The starting design is a helical minibinder of 79 residues, set against a patch of loops and short helices on an Smr domain-containing protein from Oscillospiraceae. Every structure and outcome here comes from prediction, and no binding has been measured.

The target sequence is: MKAITRELNLELGRPTADEALRRLEAELEAARHMNTPLLKLIHGYGSSGKGGRIRTASRKYLLAQQEKGRIAAVVPGERFTIFDETTRRALQQYPHLRQDRDLERENMGVTFVFMRRF

The starting binder is: MSPPEARELLEYFRNSDDPERVREFPAYFTAADRRDLLAAAREFPDDPLARALERYYRAPRGSREALEALDDVLRLLAQ

Structure prediction before any mutation:
Amino acid sequence: MKAITRELNLELGRPTADEALRRLEAELEAARHMNTPLLKLIHGYGSSGKGGRIRTASRKYLLAQQEKGRIAAVVPGERFTIFDETTRRALQQYPHLRQDRDLERENMGVTFVFMRRF
Amino acid sequence: MSPPEARELLEYFRNSDDPERVREFPAYFTAADRRDLLAAAREFPDDPLARALERYYRAPRGSREALEALDDVLRLLAQ
């Protein structure tokens, strides 16, 4: 079965950062409840060079959740390459990620969230 | 890049999963390091990891060839 990645577009509807964070919080809660093993967040990175507000807020929130033990690992899209140790472990655990369109692309506009330890 | 530096970079990549390595060195390669590693791999054609890395990056993304090379890289690093 191929649908173990929950892809979430946090930019959909042009939300504020607070609106995007509330949605992310709800999706993480749903993921824990449904035992979803990983999410892929699409948040952008700001075309003006100022950094995306949704990216910045989302990654700060995810770091806090990881420190609380609520998520196991966070891989920024720019680190989603075989040169990153966490990514290599993820590719072993979730073979479908080997075909993910963002592998080796250094896509700063996405973040992978792993709900379970490897 | 000189051959000794190329060998060192390849060995750094090979041992990057080792929990006993010093973690002050960045665990993430930059794009420049990636190009240097692939250039270095051409100097060690008998190294299976170097050959698998070259196959991986030369093959079209998402192709069967790329997936087979990726499997080889991951298998070799797990040894």

The binder's Phe13, Phe29, Arg34, Leu37 and Tyr57 gather around the target's Phe83, while its Tyr56 and Tyr57 cover the target's Ile82 and hydrogen-bond to Glu104. The binder's fifth helix lies along the target's Arg88, Gln92 and Arg98. Salt bridges join binder Asp17, Arg34 and Asp71 to target Arg88, Glu106 and Arg98, respectively. All mutations are in the binder, and each mutant is built from and compared with the parent sequence, the best design so far.

The first mutant changes Ser16 to Glu and Arg61 to Glu. Ser16 hydrogen-bonds to the target's Arg88, and Arg61 bonds to the backbone of the target's Glu104 while lying against the like-charged Arg105. Predicted affinity is far lower, and no reliable pose emerges. Placing acids near target arginines sounds attractive, but position 61 also neighbours Glu104, and both original hydrogen bonds are put at risk.

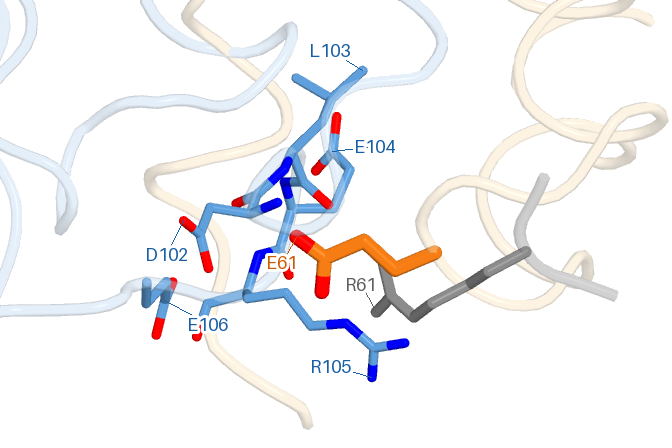
Arg61 to Glu laid onto the earlier pose near target Glu104 and Arg105, with the old side chain gray, the new one orange and target residues blue. Each close-up shows one of several predicted models, with close polar atoms joined by dashes; the description keeps to bonds found in a majority of the models.

Next, Tyr12 to Arg replaces a first-helix residue that has no stable contact with the target. The mutant is predicted to bind better and becomes the parent sequence. The arginine makes no stable contact either, so the interface does not explain the gain.

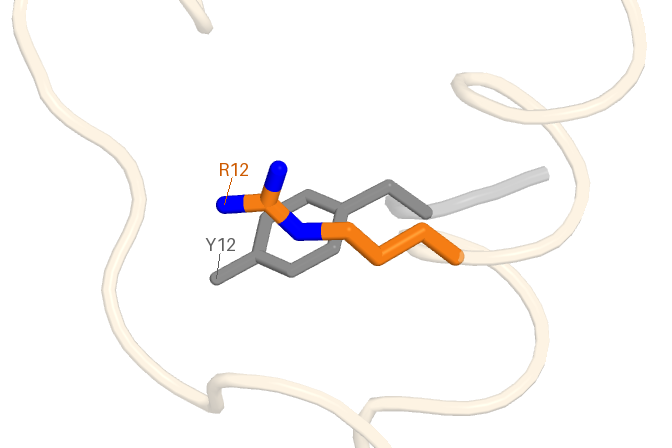
Tyr12 to Arg, with no target residue close enough to draw.

Thr30 to His alters a loop residue that also stands clear of the target. This is predicted to be harmful. The histidine just grazes the target's Glu78, and the pose shifts. Binder Arg61 and Leu74 find new contacts, but Ser16 and Asp17 lose their bonds to the target's Arg88, which may be the greater cost.

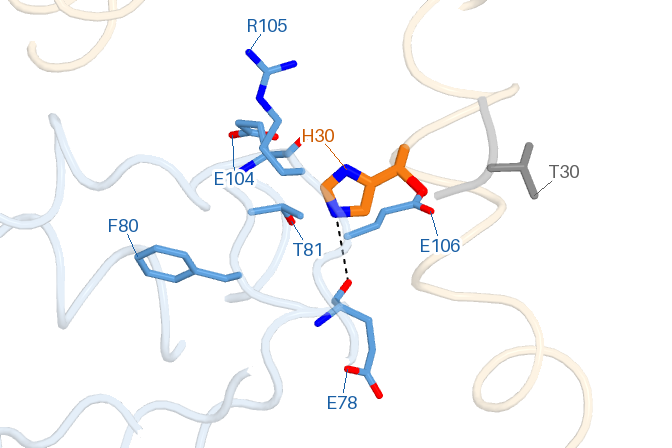
Thr30 to His near target Glu78, Thr81 and Glu106, with the old binder laid onto the new pose.

Now take Phe29 to His, Arg34 to Glu, Leu53 to Tyr and Arg61 to Ile together. Phe29 and Leu53 lightly touch the target's Phe83 and Ile82, respectively; Arg34 lies on Phe83 and pairs with Glu106; Arg61 bonds to the Glu104 backbone. Predicted binding is much worse, with no dependable placement. Turning a salt bridge into a meeting of two acids is a plausible cause, though any of the four mutations could contribute.

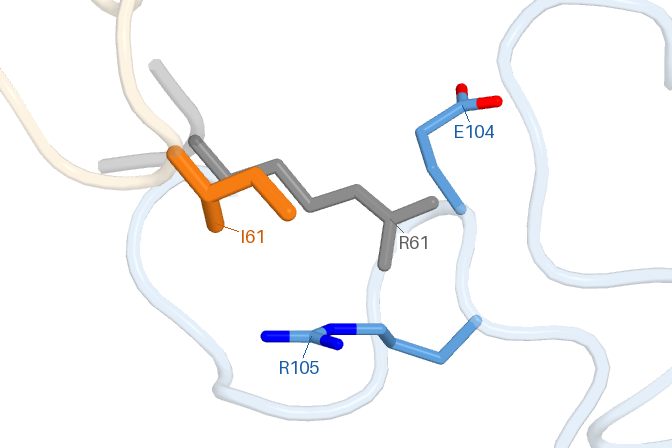
Arg61 to Ile beside target Glu104 and Arg105.

Pro26 to Gly is combined with Thr30 to His, at two loop positions without lasting target contacts. Predicted affinity is lower. Gly26 brushes the target's Phe83, and His30 lies against Thr81, Glu104 and Glu106, hydrogen-bonding to Glu104. Yet binder Asp17 again loses its salt bridge to the target's Arg88, so the new contacts may come at the expense of old ones.

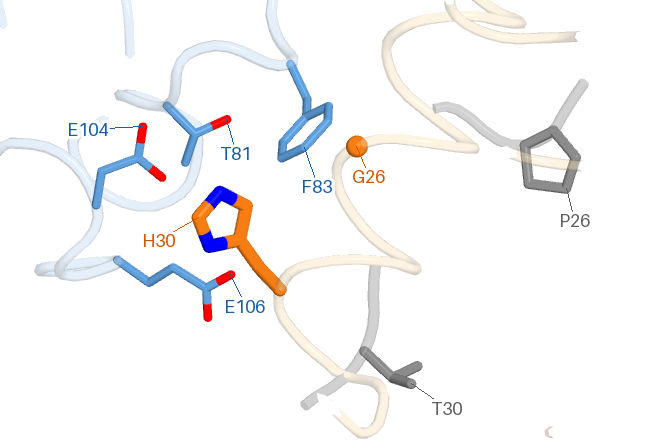
Thr30 to His and Pro26 to Gly near target Thr81, Phe83, Glu104 and Glu106, with the old binder laid onto the new pose.

Another mutant pairs Pro26 to Gly with Arg61 to Gln. The proline is off the interface, while the arginine bonds to the target's Glu104 backbone and sits against Arg105. The pair is predicted to be helpful, and both mutations enter the parent sequence. Gly26 makes no stable contact, but Gln61 hydrogen-bonds to the target's Leu103 backbone and to Arg105. A neutral amide can donate and accept hydrogen bonds without repelling Arg105, which is a likely reason, although the glycine may share the credit.

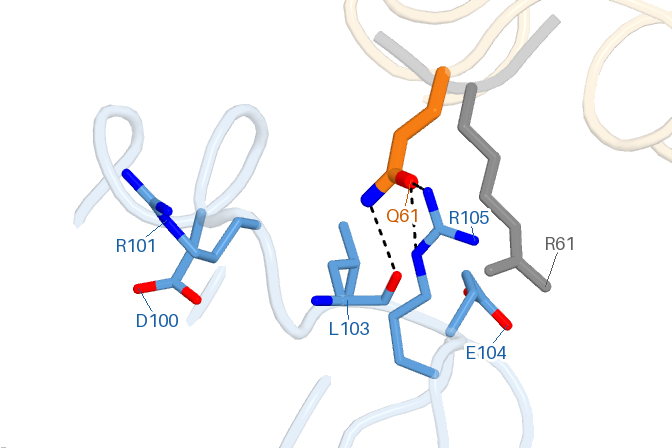
Arg61 to Gln beside target Leu103, Glu104 and Arg105.

Asp17 to Glu lengthens an acid that pairs with the target's Arg88 and sits near its Glu85. The mutant is predicted to bind worse. Glu17 holds no stable contact, and binder Ser16 loses its backbone bond to Arg88, despite some new packing elsewhere. Reach evidently matters here as well as charge.

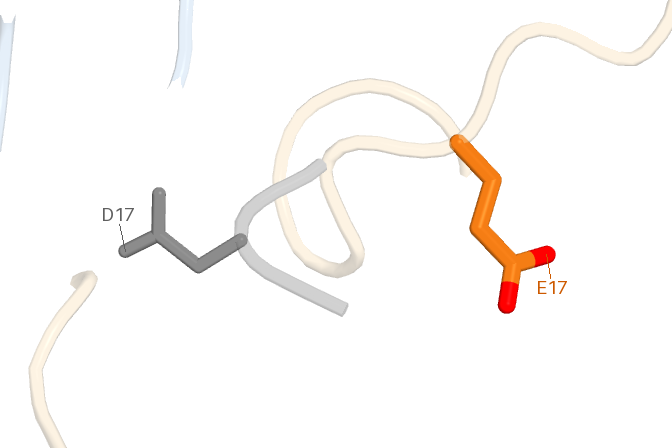
Asp17 to Glu, with the old binder laid onto the new pose and no target residue near enough to draw.

Thr30 to His is then tried in the current parent sequence, where the threonine still has no regular target partner. Predicted affinity falls sharply, and the binder cannot be placed with confidence. With histidine unfavourable in three settings, this loop position may have little room for a ring.

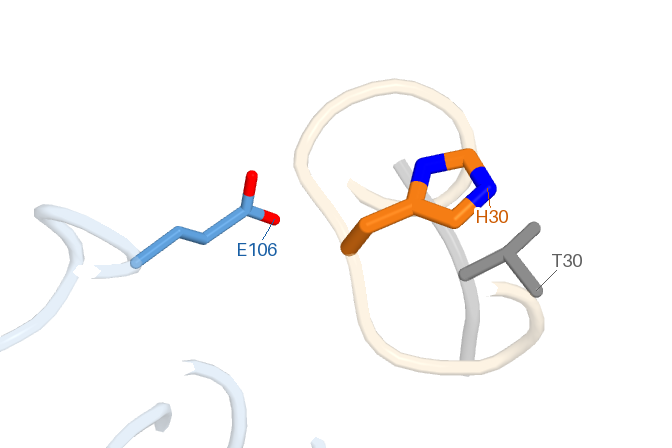
Thr30 to His near target Glu106.

Consider Ser16 to Ala with Leu67 to Phe. The serine bonds to the target's Arg88, including through a backbone hydrogen bond, and the leucine rests on the target's Arg98 and Gln99. Together the mutations are predicted to be very harmful, leaving no trustworthy pose. The missing hydroxyl, the bulkier ring or both could be responsible.

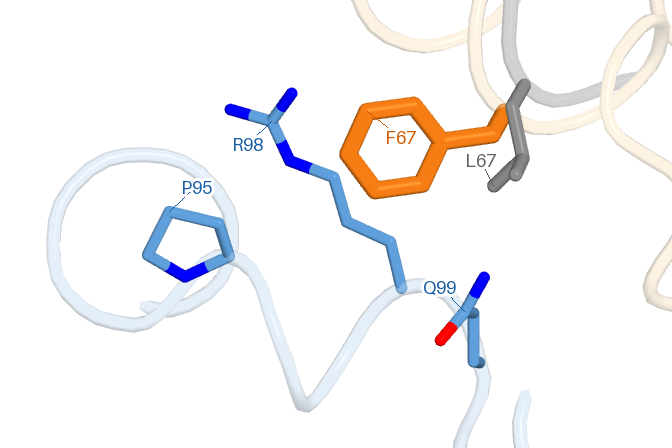
Leu67 to Phe beside target Pro95, Arg98 and Gln99.

The following mutant carries Ser16 to Glu, Tyr56 to Arg, Gln61 to Asp and Leu70 to Ser. On the target, Ser16 bonds to Arg88, Tyr56 covers Ile82 and bonds to Glu104, Gln61 holds Leu103 and Arg105, and Leu70 touches Arg98. It is predicted to bind far worse and has no convincing pose. So much of the interface changes at once that no single mutation can be blamed.

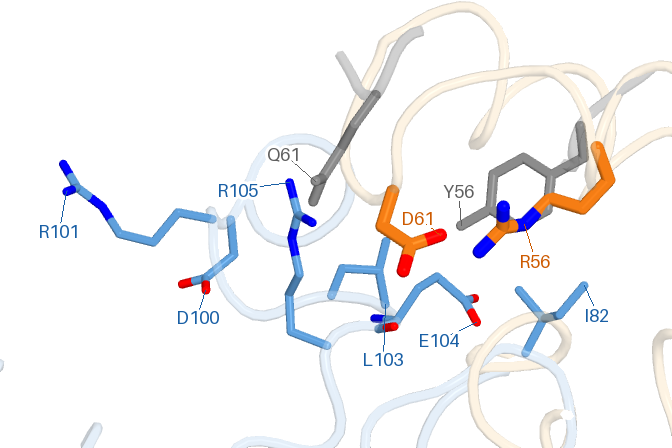
Tyr56 to Arg and Gln61 to Asp laid onto the earlier pose near target Ile82, Leu103, Glu104 and Arg105.

Tyr56 to Arg and Tyr57 to Val replace the neighbouring rings that cover the target's Ile82 and bond to Glu104, with Tyr57 also reaching Phe83. Predicted affinity is much lower, and the binding arrangement becomes uncertain. Removing both rings probably leaves too little cover for the target's hydrophobic loop.

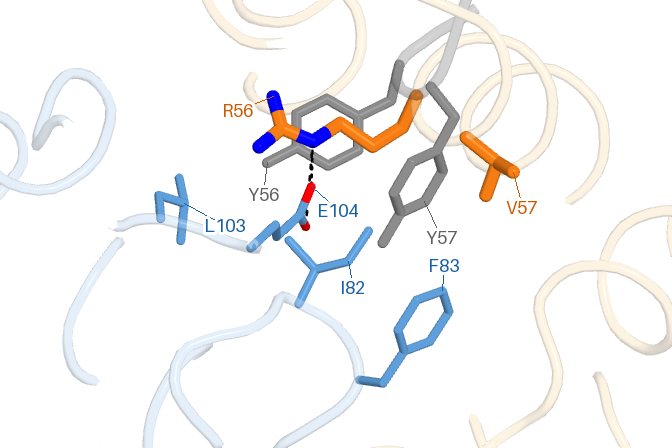
Tyr56 to Arg and Tyr57 to Val beside target Ile82, Phe83 and Glu104.

Tyr28 to Glu changes a loop residue that only skims the target's Arg79. The mutation is predicted to be harmless but brings no gain, so the parent sequence stays. The glutamate also just skims Arg79, and an opposite charge apparently earns little at so loose a contact.

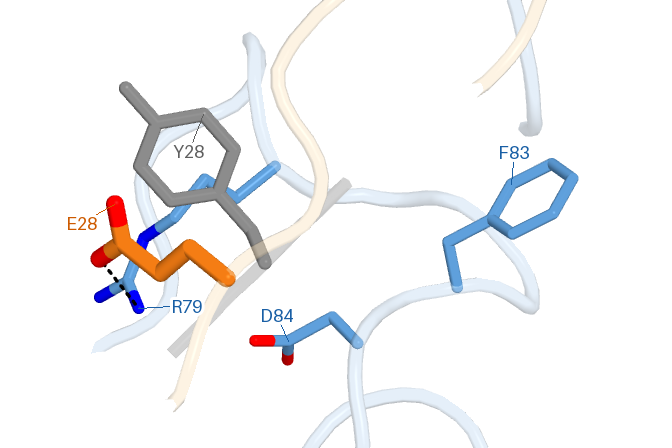
Tyr28 to Glu near target Arg79, Phe83 and Asp84.

Gln61 to Asn shortens the amide that bonds to the target's Leu103 backbone and Arg105. Predicted binding is worse. Asn61 makes only glancing contact with the target's Arg101, Leu103 and Arg105, and the hydrogen bonds are gone. The extra carbon of glutamine seems necessary to span the gap.

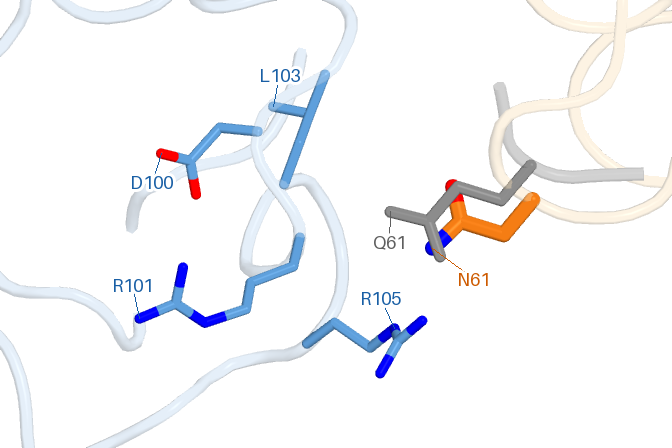
Gln61 to Asn beside target Arg101, Leu103 and Arg105.

Tyr28 to Leu comes with Gln61 to Arg, altering the faint contact with the target's Arg79 and the bonds to its Leu103 and Arg105. The combination is predicted to be harmful. Leu28 stays clear of the target, while Arg61 bonds to the Arg101 and Leu103 backbones but again puts positive charge beside Arg105. Binder Ser16 also loses its backbone bond to the target's Arg88. The result fits a preference for glutamine at 61, without isolating it.

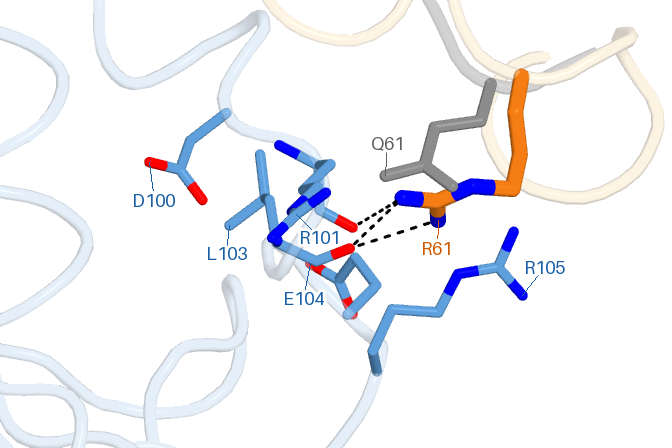
Gln61 to Arg beside target Arg101, Leu103 and Arg105.

Leu37 to Arg and Tyr56 to Arg replace, respectively, a contact with the target's Phe83 and a ring that meets its Ile82 and Glu104. Predicted affinity is about the same, and neither mutation is kept. Arg37 loses touch with the target, but Arg56 forms a salt bridge to Glu104, and binder Val22 and Phe25 now lie against Phe83. These gains may offset the losses, which include Asp17's bridge to the target's Arg88. Arginine at 56 can thus be tolerated, which casts suspicion on its partners in the earlier mutants.

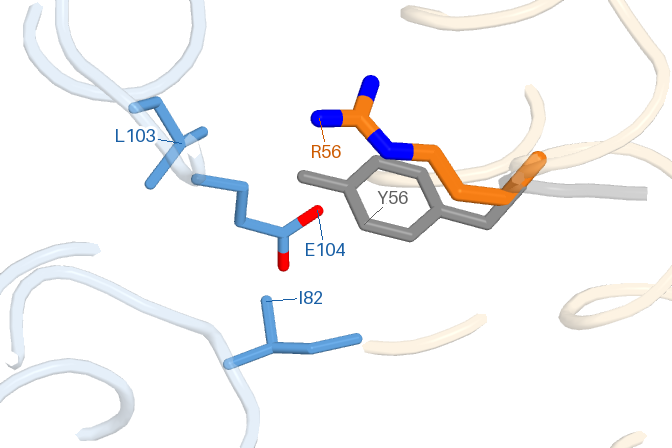
Tyr56 to Arg beside target Ile82, Leu103 and Glu104.

Next come Asp17 to Ser, Phe29 to Leu, Tyr56 to Met and Leu74 to Lys. Asp17 and Leu74 both contact the target's Arg88, Phe29 rests on Phe83, and Tyr56 meets Ile82 and Glu104. This mutant is predicted to bind much worse and finds no reliable pose. Removing an acid and adding a base beside Arg88 may be costly, as may the loss of two aromatic rings.

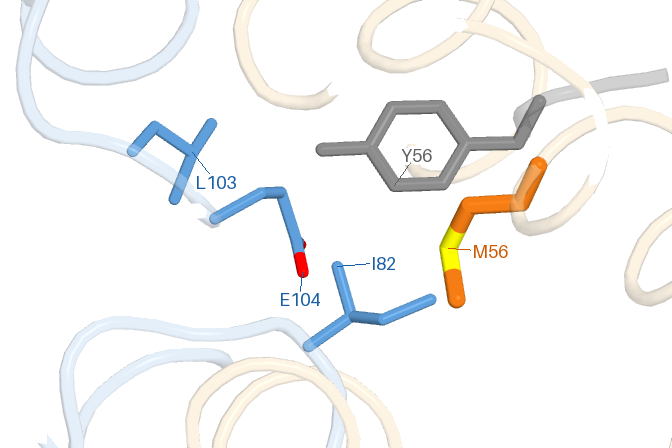
Tyr56 to Met laid onto the earlier pose near target Ile82, Leu103 and Glu104.

Tyr28 to Trp and Leu53 to Val affect residues that lightly touch the target's Arg79 and Ile82, respectively. Predicted affinity is far lower, with no credible placement. Such faint contacts do not explain the loss; disturbed packing within the binder is one possibility.

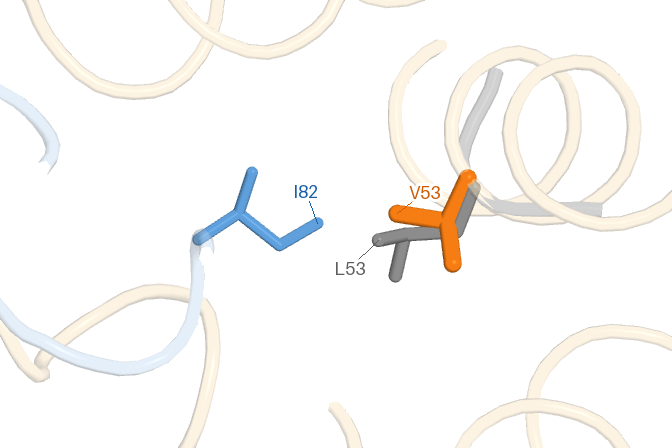
Leu53 to Val beside target Ile82.

Now combine Ala27 to Ile, Tyr57 to Phe, Leu70 to Phe and Leu74 to Ile. On the target, Ala27 grazes Phe83, Tyr57 covers Ile82 and Phe83 and bonds to Glu104, Leu70 touches Arg98, and Leu74 touches Arg88. The mutant is predicted to bind better, and all four mutations join the parent sequence. Ile27 has no stable contact, Phe57 keeps the packing without the hydrogen bond, and Ile74 meets the target's Arg88 and Gln92. Phe70 reaches across the target's Ile82, Leu91, Gln92 and Arg98, plausibly filling a hollow between loop and helices. Binder Asp17 and Pro19 also gain contacts with the target's Arg89, while Gln61 loses its bond to Leu103.

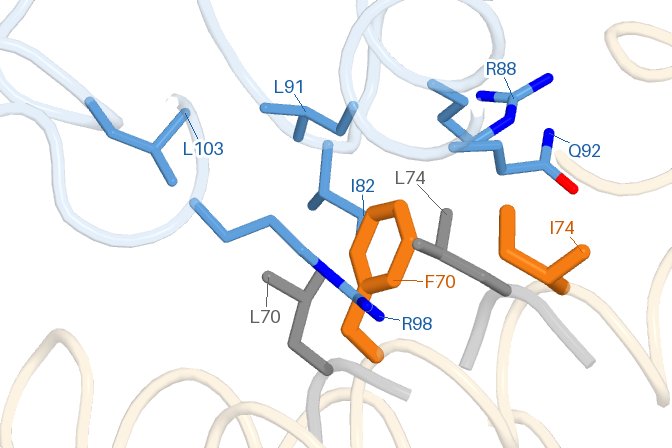
Leu70 to Phe and Leu74 to Ile among target Ile82, Arg88, Leu91, Gln92 and Arg98.

Phe70 to Leu reverses one of those mutations, removing the ring that spans the target's Ile82, Leu91, Gln92 and Arg98. It is predicted to be very harmful. Leu70 retains only Arg98, and binder Leu38 loses contact with the target's Phe83, although a few contacts appear elsewhere. This single change shows that the new parent sequence depends heavily on Phe70, probably because leucine is too small to fill the space.

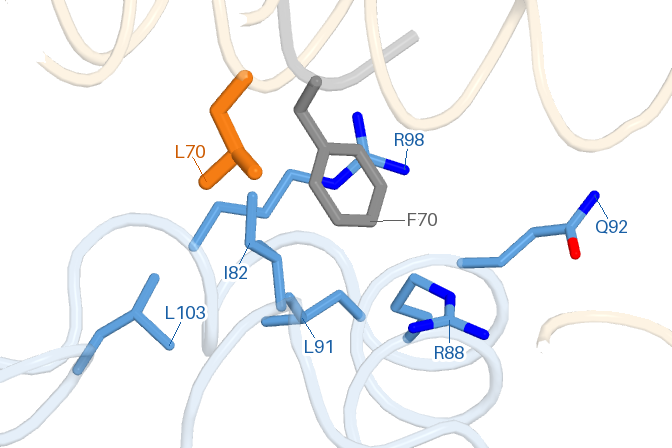
Phe70 to Leu among target Ile82, Leu91, Gln92 and Arg98.

The best design overall therefore carries Tyr12 to Arg, Pro26 to Gly, Ala27 to Ile, Tyr57 to Phe, Arg61 to Gln, Leu70 to Phe and Leu74 to Ile. It is predicted to bind far better than the start, with a confidently modelled interface.

Its sequence is: MSPPEARELLERFRNSDDPERVREFGIYFTAADRRDLLAAAREFPDDPLARALERYFRAPQGSREALEAFDDVIRLLAQ

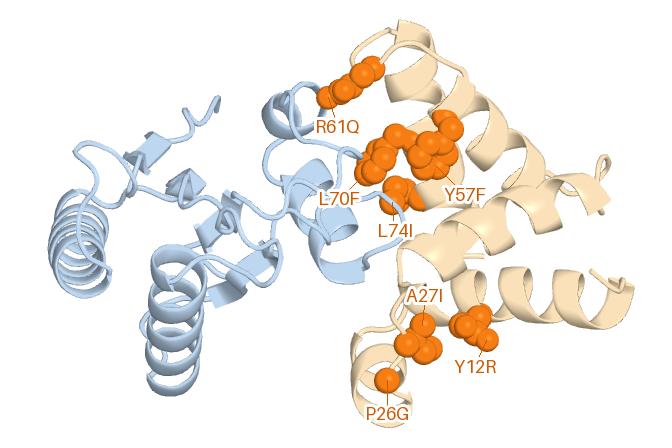
The final complex, with the target pale blue, the binder pale orange and the side chains that differ from the start shown as orange spheres.

The predictions favor a binder that encloses the target's Ile82 and Phe83 in hydrophobic side chains, here including Phe13, Phe29, Leu37, Leu38, Leu53, Tyr56 and Phe57. The clearest preference is for a ring at binder position 70, linking the target's Ile82 to Leu91, Gln92 and Arg98. Position 57 also appears to suit a ring, with or without a hydroxyl, while position 56 can meet the target's Glu104 with tyrosine or, in one setting, arginine.

Around this core, the predictions favor polar groups of the right reach: Gln61 for the target's Arg105 and nearby backbone, and the short Asp17 near its Arg88 and Arg89. The best model also retains binder Ser16, Arg34 and Asp71 opposite the target's Arg88, Glu106 and Arg98, though none was changed alone. The things to avoid are histidine at 30, a longer acid at 17, a shorter amide at 61, a return to leucine at 70 and, less certainly, like charges facing the target's Arg105 or Glu106.